Reading a nanobody's interface with a PqqD family protein

A phenylalanine on a helix, near a short strand bearing neighboring tyrosines, marks this site on a PqqD family protein from Rhodothermales. The binder is a nanobody, numbered sequentially rather than by an antibody scheme. Nothing here is measured in a lab: structures and outcomes alike are computed.

Target: MPTTLPPDTPLRRSDRAMHADVNGTAVMLDVEGGQYYGLNEVGTHIWGLLDAPATPAEIAADLPRHFAVEPAEAEAATWAFLADLLDRGMIEPA

Starting nanobody: QVQLVESGGGLVQAGGSLRLSCAASGRTSSIGEMGWFRQAPGKERESVAAISWIGGRTHYADSVKGRFTISRDNSKNTVYLQMNSLKPEDTAVYYCAAEGLISPITDDEYDYWGQGTQVTVSS

Backbone model:
């Protein structure tokens, strides 16, 4: 079943997730699960956009401003990353 | 979950060329970077080349610069390694690897690995 993320639904960081910036990349701790995660450059940027609630559409539209990426690739990466974070419990509907 | 399948390995004479392919399947939109590693008998596995899935930036080991080229075909979810001016010291098992946008922190550099393809360069 494809993961559906409405493009206009605001998302926020979960209280379950803690993070730190390590030399320009985000390291996340899933407090409940006890697992550390690293984010790459694009993932770190998206996580930064979630400092305040943001929609998938807003995030996808921002990526071409900061990376050499076509809009379709930006959308695909955004939806994949946000779906992964939702599955891990790192973000939630705001 | 991403599966990687390498192809294109074989036996080639020194000075020759070979093109490796790595087809990705599964949740390929979660890939952030793909690369090639190699391991010769009795040696540690080493990075050869990498390409960012977004933006297409490339990196190469010093030992292969100018001879090897990494490229991608997003329509086929495939990464290629063009190997020119091959030398006997390029003989190794070549592995395709991929890293996601988010990954557990582990000892491994990449999250997903292929089974490898043998490249043998004869004198």
């Amino acid at each position: 079943m494809p993961t559906t993320l409405p493009p206009d639904t605001p998302l926020r960081r979960s209280d379950r997730a803690m993070h730190a910036d390590v030399n320009g990349t985000a390291v996340m701790l899933d407090v409940e699960g006890g697992q550390y995660y690293g984010l790459n450059e694009v993932g770190t940027h998206i996580w930064g956009l979630l400092d305040a609630p943001a929609t998938p559409a807003e995030i996808a539209a921002d990526l071409p401003r900061h990376f050499a990426v076509e809009p379709a690739e930006a959308e695909a990466a955004t939806w994949a990353f946000l779906a992964d974070l939702l599955d891990r419990g790192m973000i939630e509907p705001a | 979950q991403v599966q990687l399948v390498e192809s294109g390995g074989g036996l080639v004479q020194a000075g020759g060329s070979l093109r490796l392919s790595c087809a990705a399947s599964g949740r390929t939109s979660s890939i952030g970077e793909m690369g090639w590693f190699r391991q010769a008998p009795g040696k540690e596995r080493e990075s050869v080349a990498a390409i960012s899935w977004i933006g297409g930036r490339t990196h190469y080991a010093d030992s292969v610069k100018g001879r090897f080229t990494i490229s991608r075909d997003n329509s086929k979810n495939t990464v290629y390694l063009q190997m020119n001016s091959l030398k006997p010291e390029d003989t190794a098992v070549y592995y395709c690897a991929a890293e996601g946008l988010i990954s557990p922190i582990t000892d491994d550099e990449y999250d997903y690995w292929g089974q490898g393809t043998q490249v043998t360069v004869s004198s």

Each step makes swaps in the incumbent, the best binder so far, and is judged against it. The first incumbent is the starting nanobody, which the model cannot place reliably on the target.

Step 1. What would you anticipate from R to A at position 27 and S to W at 29 in CDR1, with S to L at 103 and I to F at 105 in CDR3? None has established contacts. Prediction: a decline. Placement stays uncertain, and no single swap can be blamed.

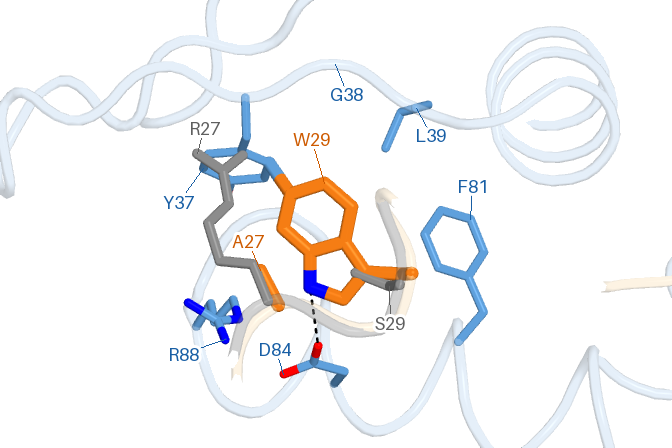
S to W at 29 and R to A at 27 near target Y37, F81 and R88, with the old binder overlaid on the new pose, old side chains gray, new ones orange and target residues blue. Throughout, dashed lines are the polar contacts of just the one model drawn; a bond that most other predictions lack is treated as absent in the text.

Step 2. Does I to E at position 102, a CDR3 residue with no known partner, strengthen, weaken or preserve binding? Prediction: it weakens it. No dependable contacts emerge, but a charge may be unwelcome where a hydrocarbon side chain stood.

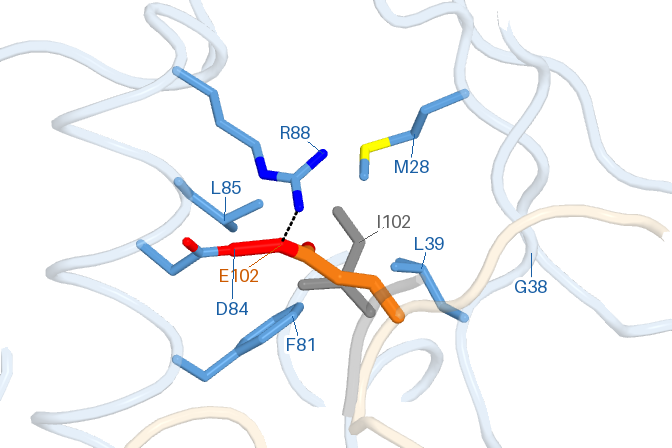
I to E at 102, with target L39, F81 and D84.

Step 3. Would a variant with L to E at position 101, also unplaced in CDR3, bind better or worse? Prediction: neither, it is about the same. E101 does settle against target N40 and F81, with a main-chain hydrogen bond to N40, but the incumbent stays.

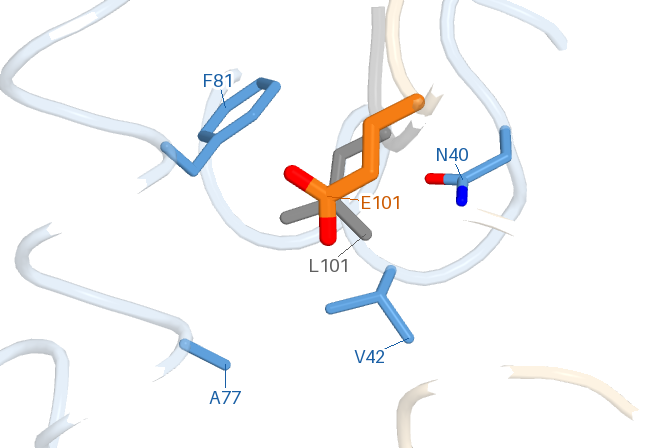
L to E at 101, with target N40, V42 and F81.

Step 4. What would you expect from R to L at position 57, a CDR2 residue without defined contacts? Prediction: essentially no change. The complex remains unresolved, and the positive charge appears dispensable here.

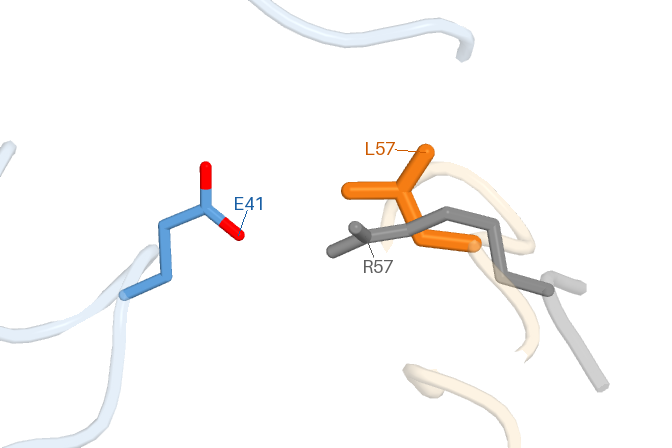
R to L at 57, with target E41.

Step 5. How does I to Y at position 54, likewise unplaced in CDR2, affect binding? Prediction: it preserves it. The larger aromatic side chain seems tolerated, though it brings no trustworthy pose.

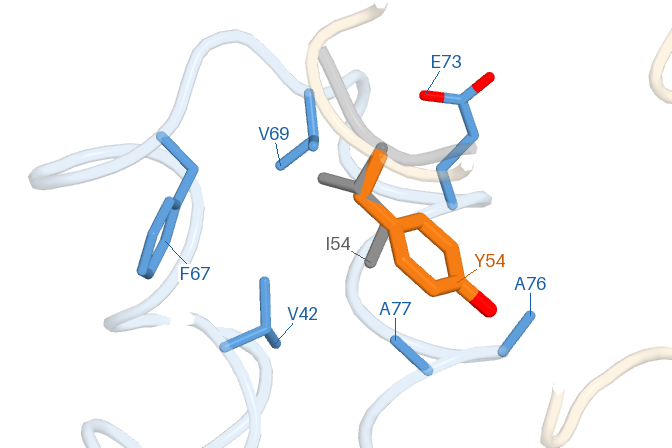
I to Y at 54, with target V42, F67 and V69.

Step 6. Is binding better or worse with I to Q at position 102, where the isoleucine still has no assigned partner? Prediction: worse. Placement remains doubtful. Neutral glutamine suffers as glutamate does, suggesting that the trouble is polarity rather than charge alone.

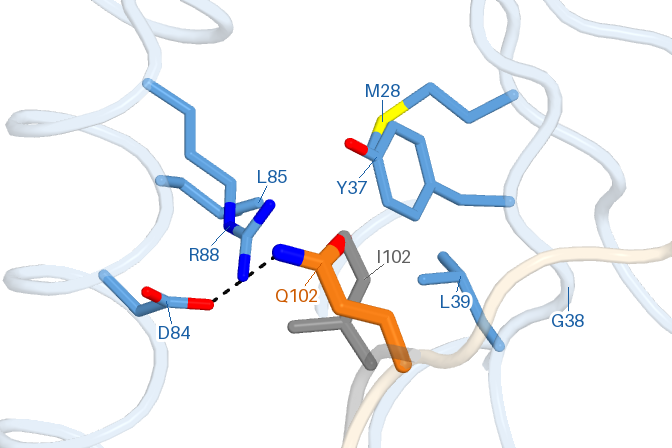
I to Q at 102, with target Y37, L39 and L85.

Step 7. What follows from S to T at position 29, whose serine has no established contact? Prediction: essentially no change. Threonine keeps the hydroxyl and adds only a methyl, and the pose stays unsettled.

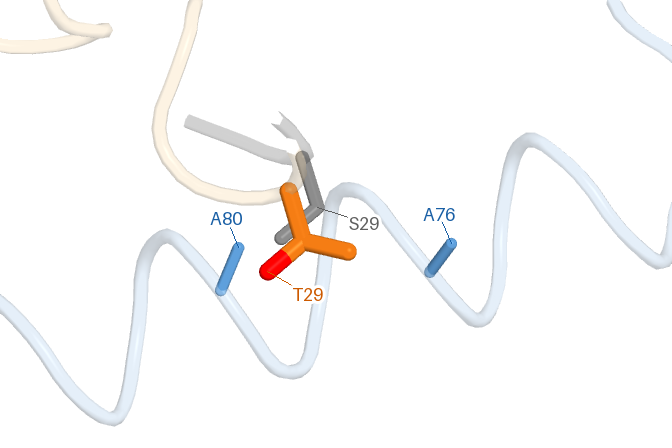
S to T at 29, with target A76 and A80.

Step 8. Does S to G at position 29, replacing that same serine, strengthen, weaken or preserve binding? Prediction: it strengthens it, and this variant becomes the incumbent. The nanobody now has a defined pose, with G29 grazing target A76, A77 and A80. Such light contact explains little; glycine's flexibility may help CDR1 lie against the helix.

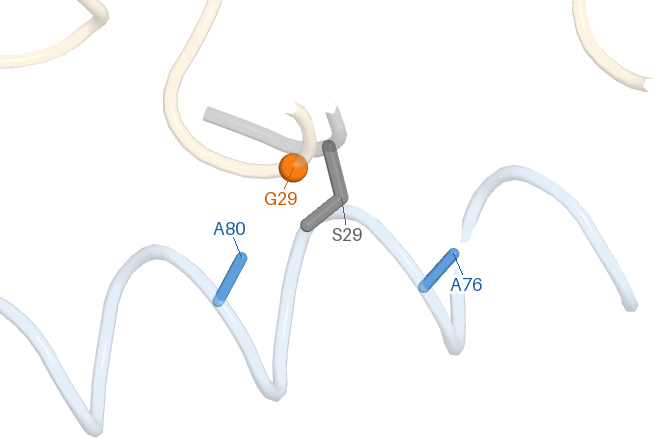
S to G at 29, with target A76 and A80.

Step 9. Consider G to I at position 55, L to M at 101, I to W at 102 and S to F at 103. Binder G55, L101 and S103 form main-chain hydrogen bonds with target A68, N40 and G38 respectively, while I102 rests on target Y37, L39 and F81. Better or worse? Prediction: better, and all four carry forward. I55 trades its bond for contact with target E41, V42 and F67. M101 keeps leucine's partners, W102 extends to target M28, D84, L85, R88 and M90, and F103 keeps its bond while covering target G38 and L39. More buried nonpolar surface may explain the shared gain.

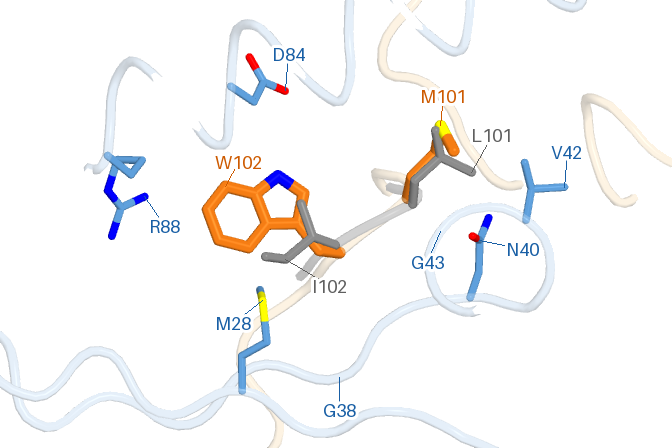
I to W at 102 and L to M at 101, with target M28, N40, D84 and R88.

Step 10. What would you anticipate from G to L at position 29, I to T at 55, R to L at 57 and T to K at 106? G29 skims the target helix, I55 meets target E41, V42 and F67, R57 forms a salt bridge with target E41, and T106 brushes target Q35. Prediction: essentially no change, so the incumbent stays. The pose shifts, and L29 lies against target V42, V69, E73 and A77. T55 only grazes target N23, while L57 and K106 find no lasting partner. Gains and losses may cancel.

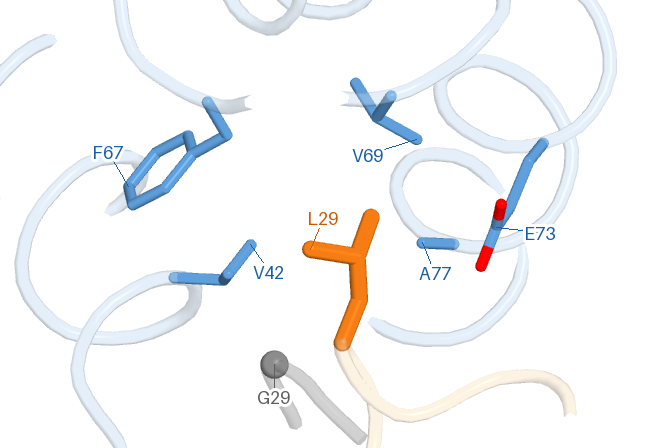
G to L at 29 near target V42, V69 and E73, with the old binder overlaid on the new pose.

Step 11. W102 spreads over target Y37, L39, F81 and their surroundings. How does W to I at position 102 affect binding? Prediction: it strengthens it, giving a new incumbent. Isoleucine gives up target M28 and M90 but keeps the rest, including D84, L85 and R88. A compact branched side chain probably fits this hollow better, implying that step 9 owes its gain to the other swaps.

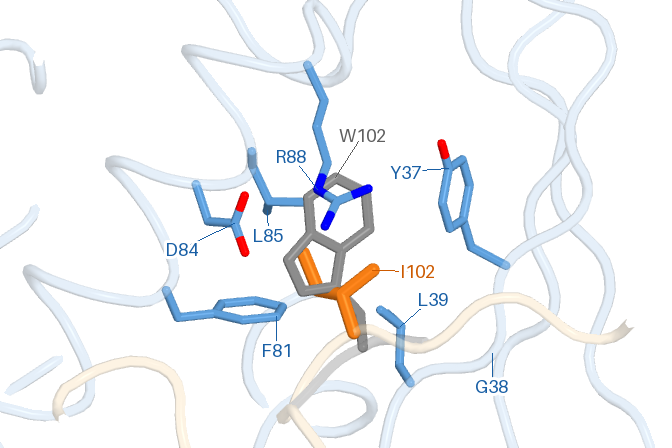
W to I at 102, with target Y37, L39, F81 and L85.

Step 12. T106 makes only glancing contact with target Q35. Is T to G at position 106 better or worse? Prediction: neither, and it is not kept. Glycine has no persistent partner, so the lost touch probably matters little.

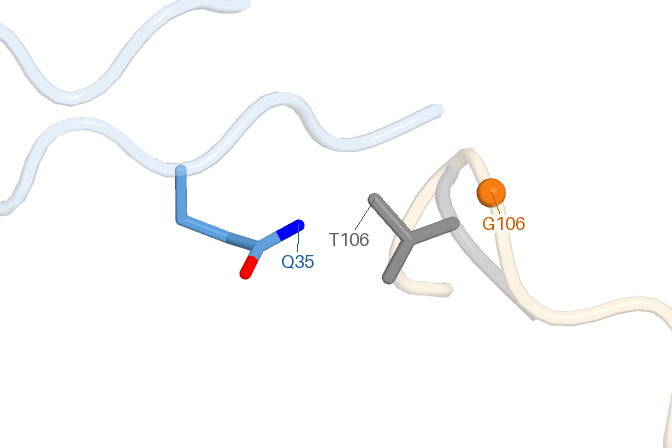
T to G at 106, with target Q35.

Step 13. What would you expect from G to A at position 32, I to L at 102, F to L at 103 and I to G at 105? G32 brushes target N40, I102 fills the hollow, F103 covers target G38 and L39, and I105 lies along target V27 and Y36 to G38. Prediction: a steep decline. The model can no longer place the nanobody reliably. Stripping the side chain from 105 is a plausible cause, but no swap is isolated.

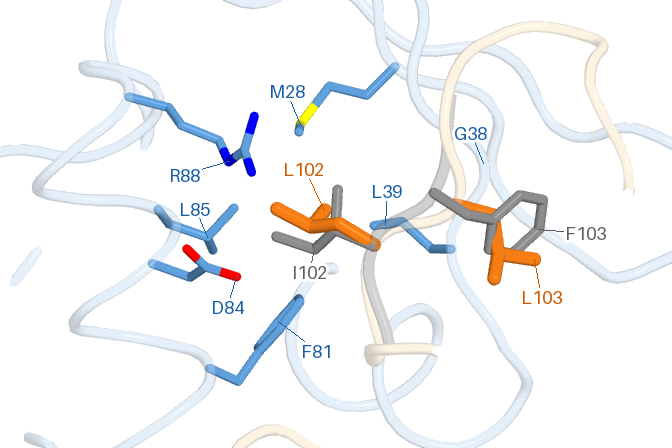
I to L at 102 and F to L at 103, with target G38, L39 and F81.

Step 14. E109, in CDR3, has no stable target contact. Does E to D at position 109 strengthen, weaken or preserve binding? Prediction: it preserves it, and the incumbent stays. Aspartate keeps the charge and likewise finds no partner.

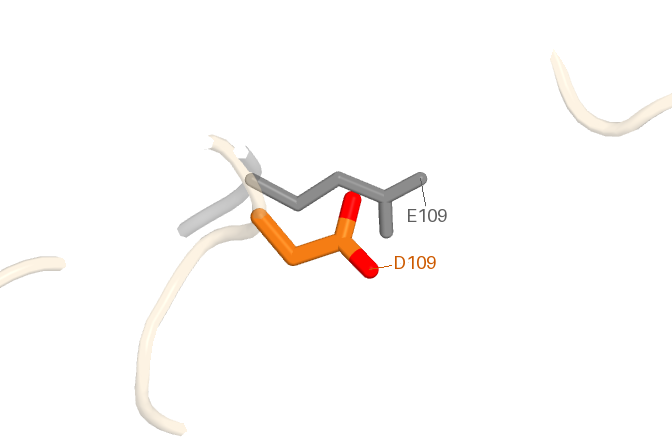
E to D at 109, with no target residue near enough to draw.

Step 15. G32, in CDR1, lightly touches target N40. Is G to S at position 32 better or worse? Prediction: worse. Serine gains a hydrogen bond to N40, but other contacts rearrange: binder I54 loses target V69, and binder I102 loses target D84. Even a small side chain here may nudge neighboring loops out of place.

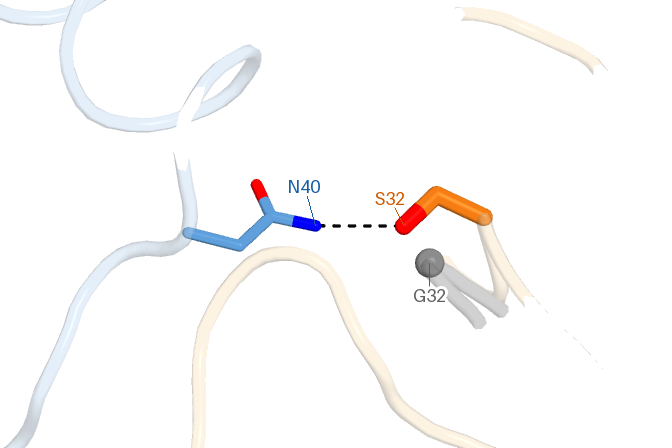
G to S at 32, with target N40.

Step 16. What would you anticipate from M to V at position 34, I to G at 55, R to K at 57 and T to G at 106? M34 has no regular target partner, I55 rests on target V42 and F67, R57 pairs with target E41, and T106 grazes target Q35. Prediction: a large improvement, and all four are kept. G55 just reaches target A68, while V34, K57 and G106 hold no lasting contact. Binder I54 gains target F67, and binder W53 hydrogen-bonds to target E73. CDR2 may seat better, though the contacts do not single out a cause, and the swap at 106 is neutral alone.

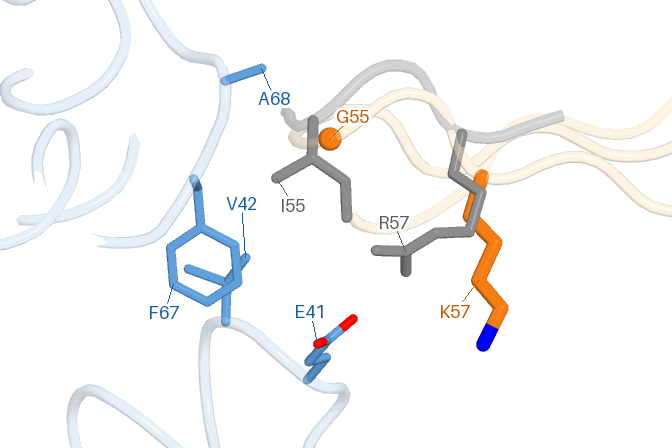
I to G at 55 and R to K at 57, with target E41, V42, F67 and A68.

That variant is the best overall, with a confidently modelled interface and far better predicted binding than the start. It carries G29, V34, K57, M101, F103 and G106.

Final nanobody: QVQLVESGGGLVQAGGSLRLSCAASGRTGSIGEVGWFRQAPGKERESVAAISWIGGKTHYADSVKGRFTISRDNSKNTVYLQMNSLKPEDTAVYYCAAEGMIFPIGDDEYDYWGQGTQVTVSS

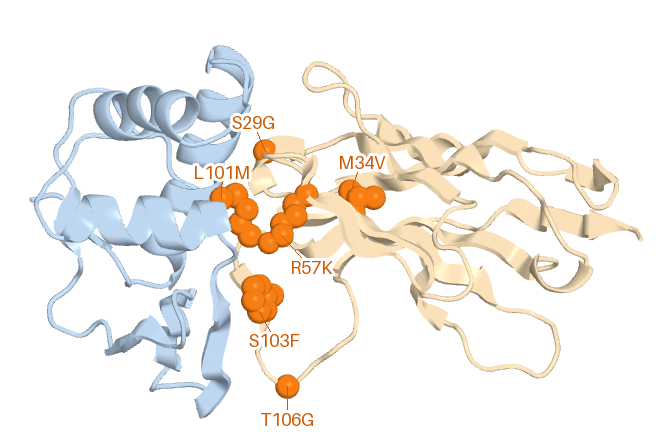
The final complex, target pale blue and binder pale orange, with side chains that differ from the start as orange spheres.

The predictions favor a CDR3 that runs along the target's strand, with main-chain hydrogen bonds from binder 101, 103 and 105 to target N40, G38 and Y36. Isoleucine is the favored side chain at 102, against target Y37, L39 and F81. Nonpolar M101, F103, P104 and I105 flank it, though their separate contributions are unproven. Binder I54 covers target V42, F67 and V69, while binder W53 and framework R72 offer target E73 a hydrogen bond and a salt bridge.

Glycine is favored at binder positions 29 and 32, and the salt bridge to target E41 appears expendable. The predictions argue against polar residues or tryptophan at 102, serine at 32, and altering 32, 102, 103 and 105 together as in step 13.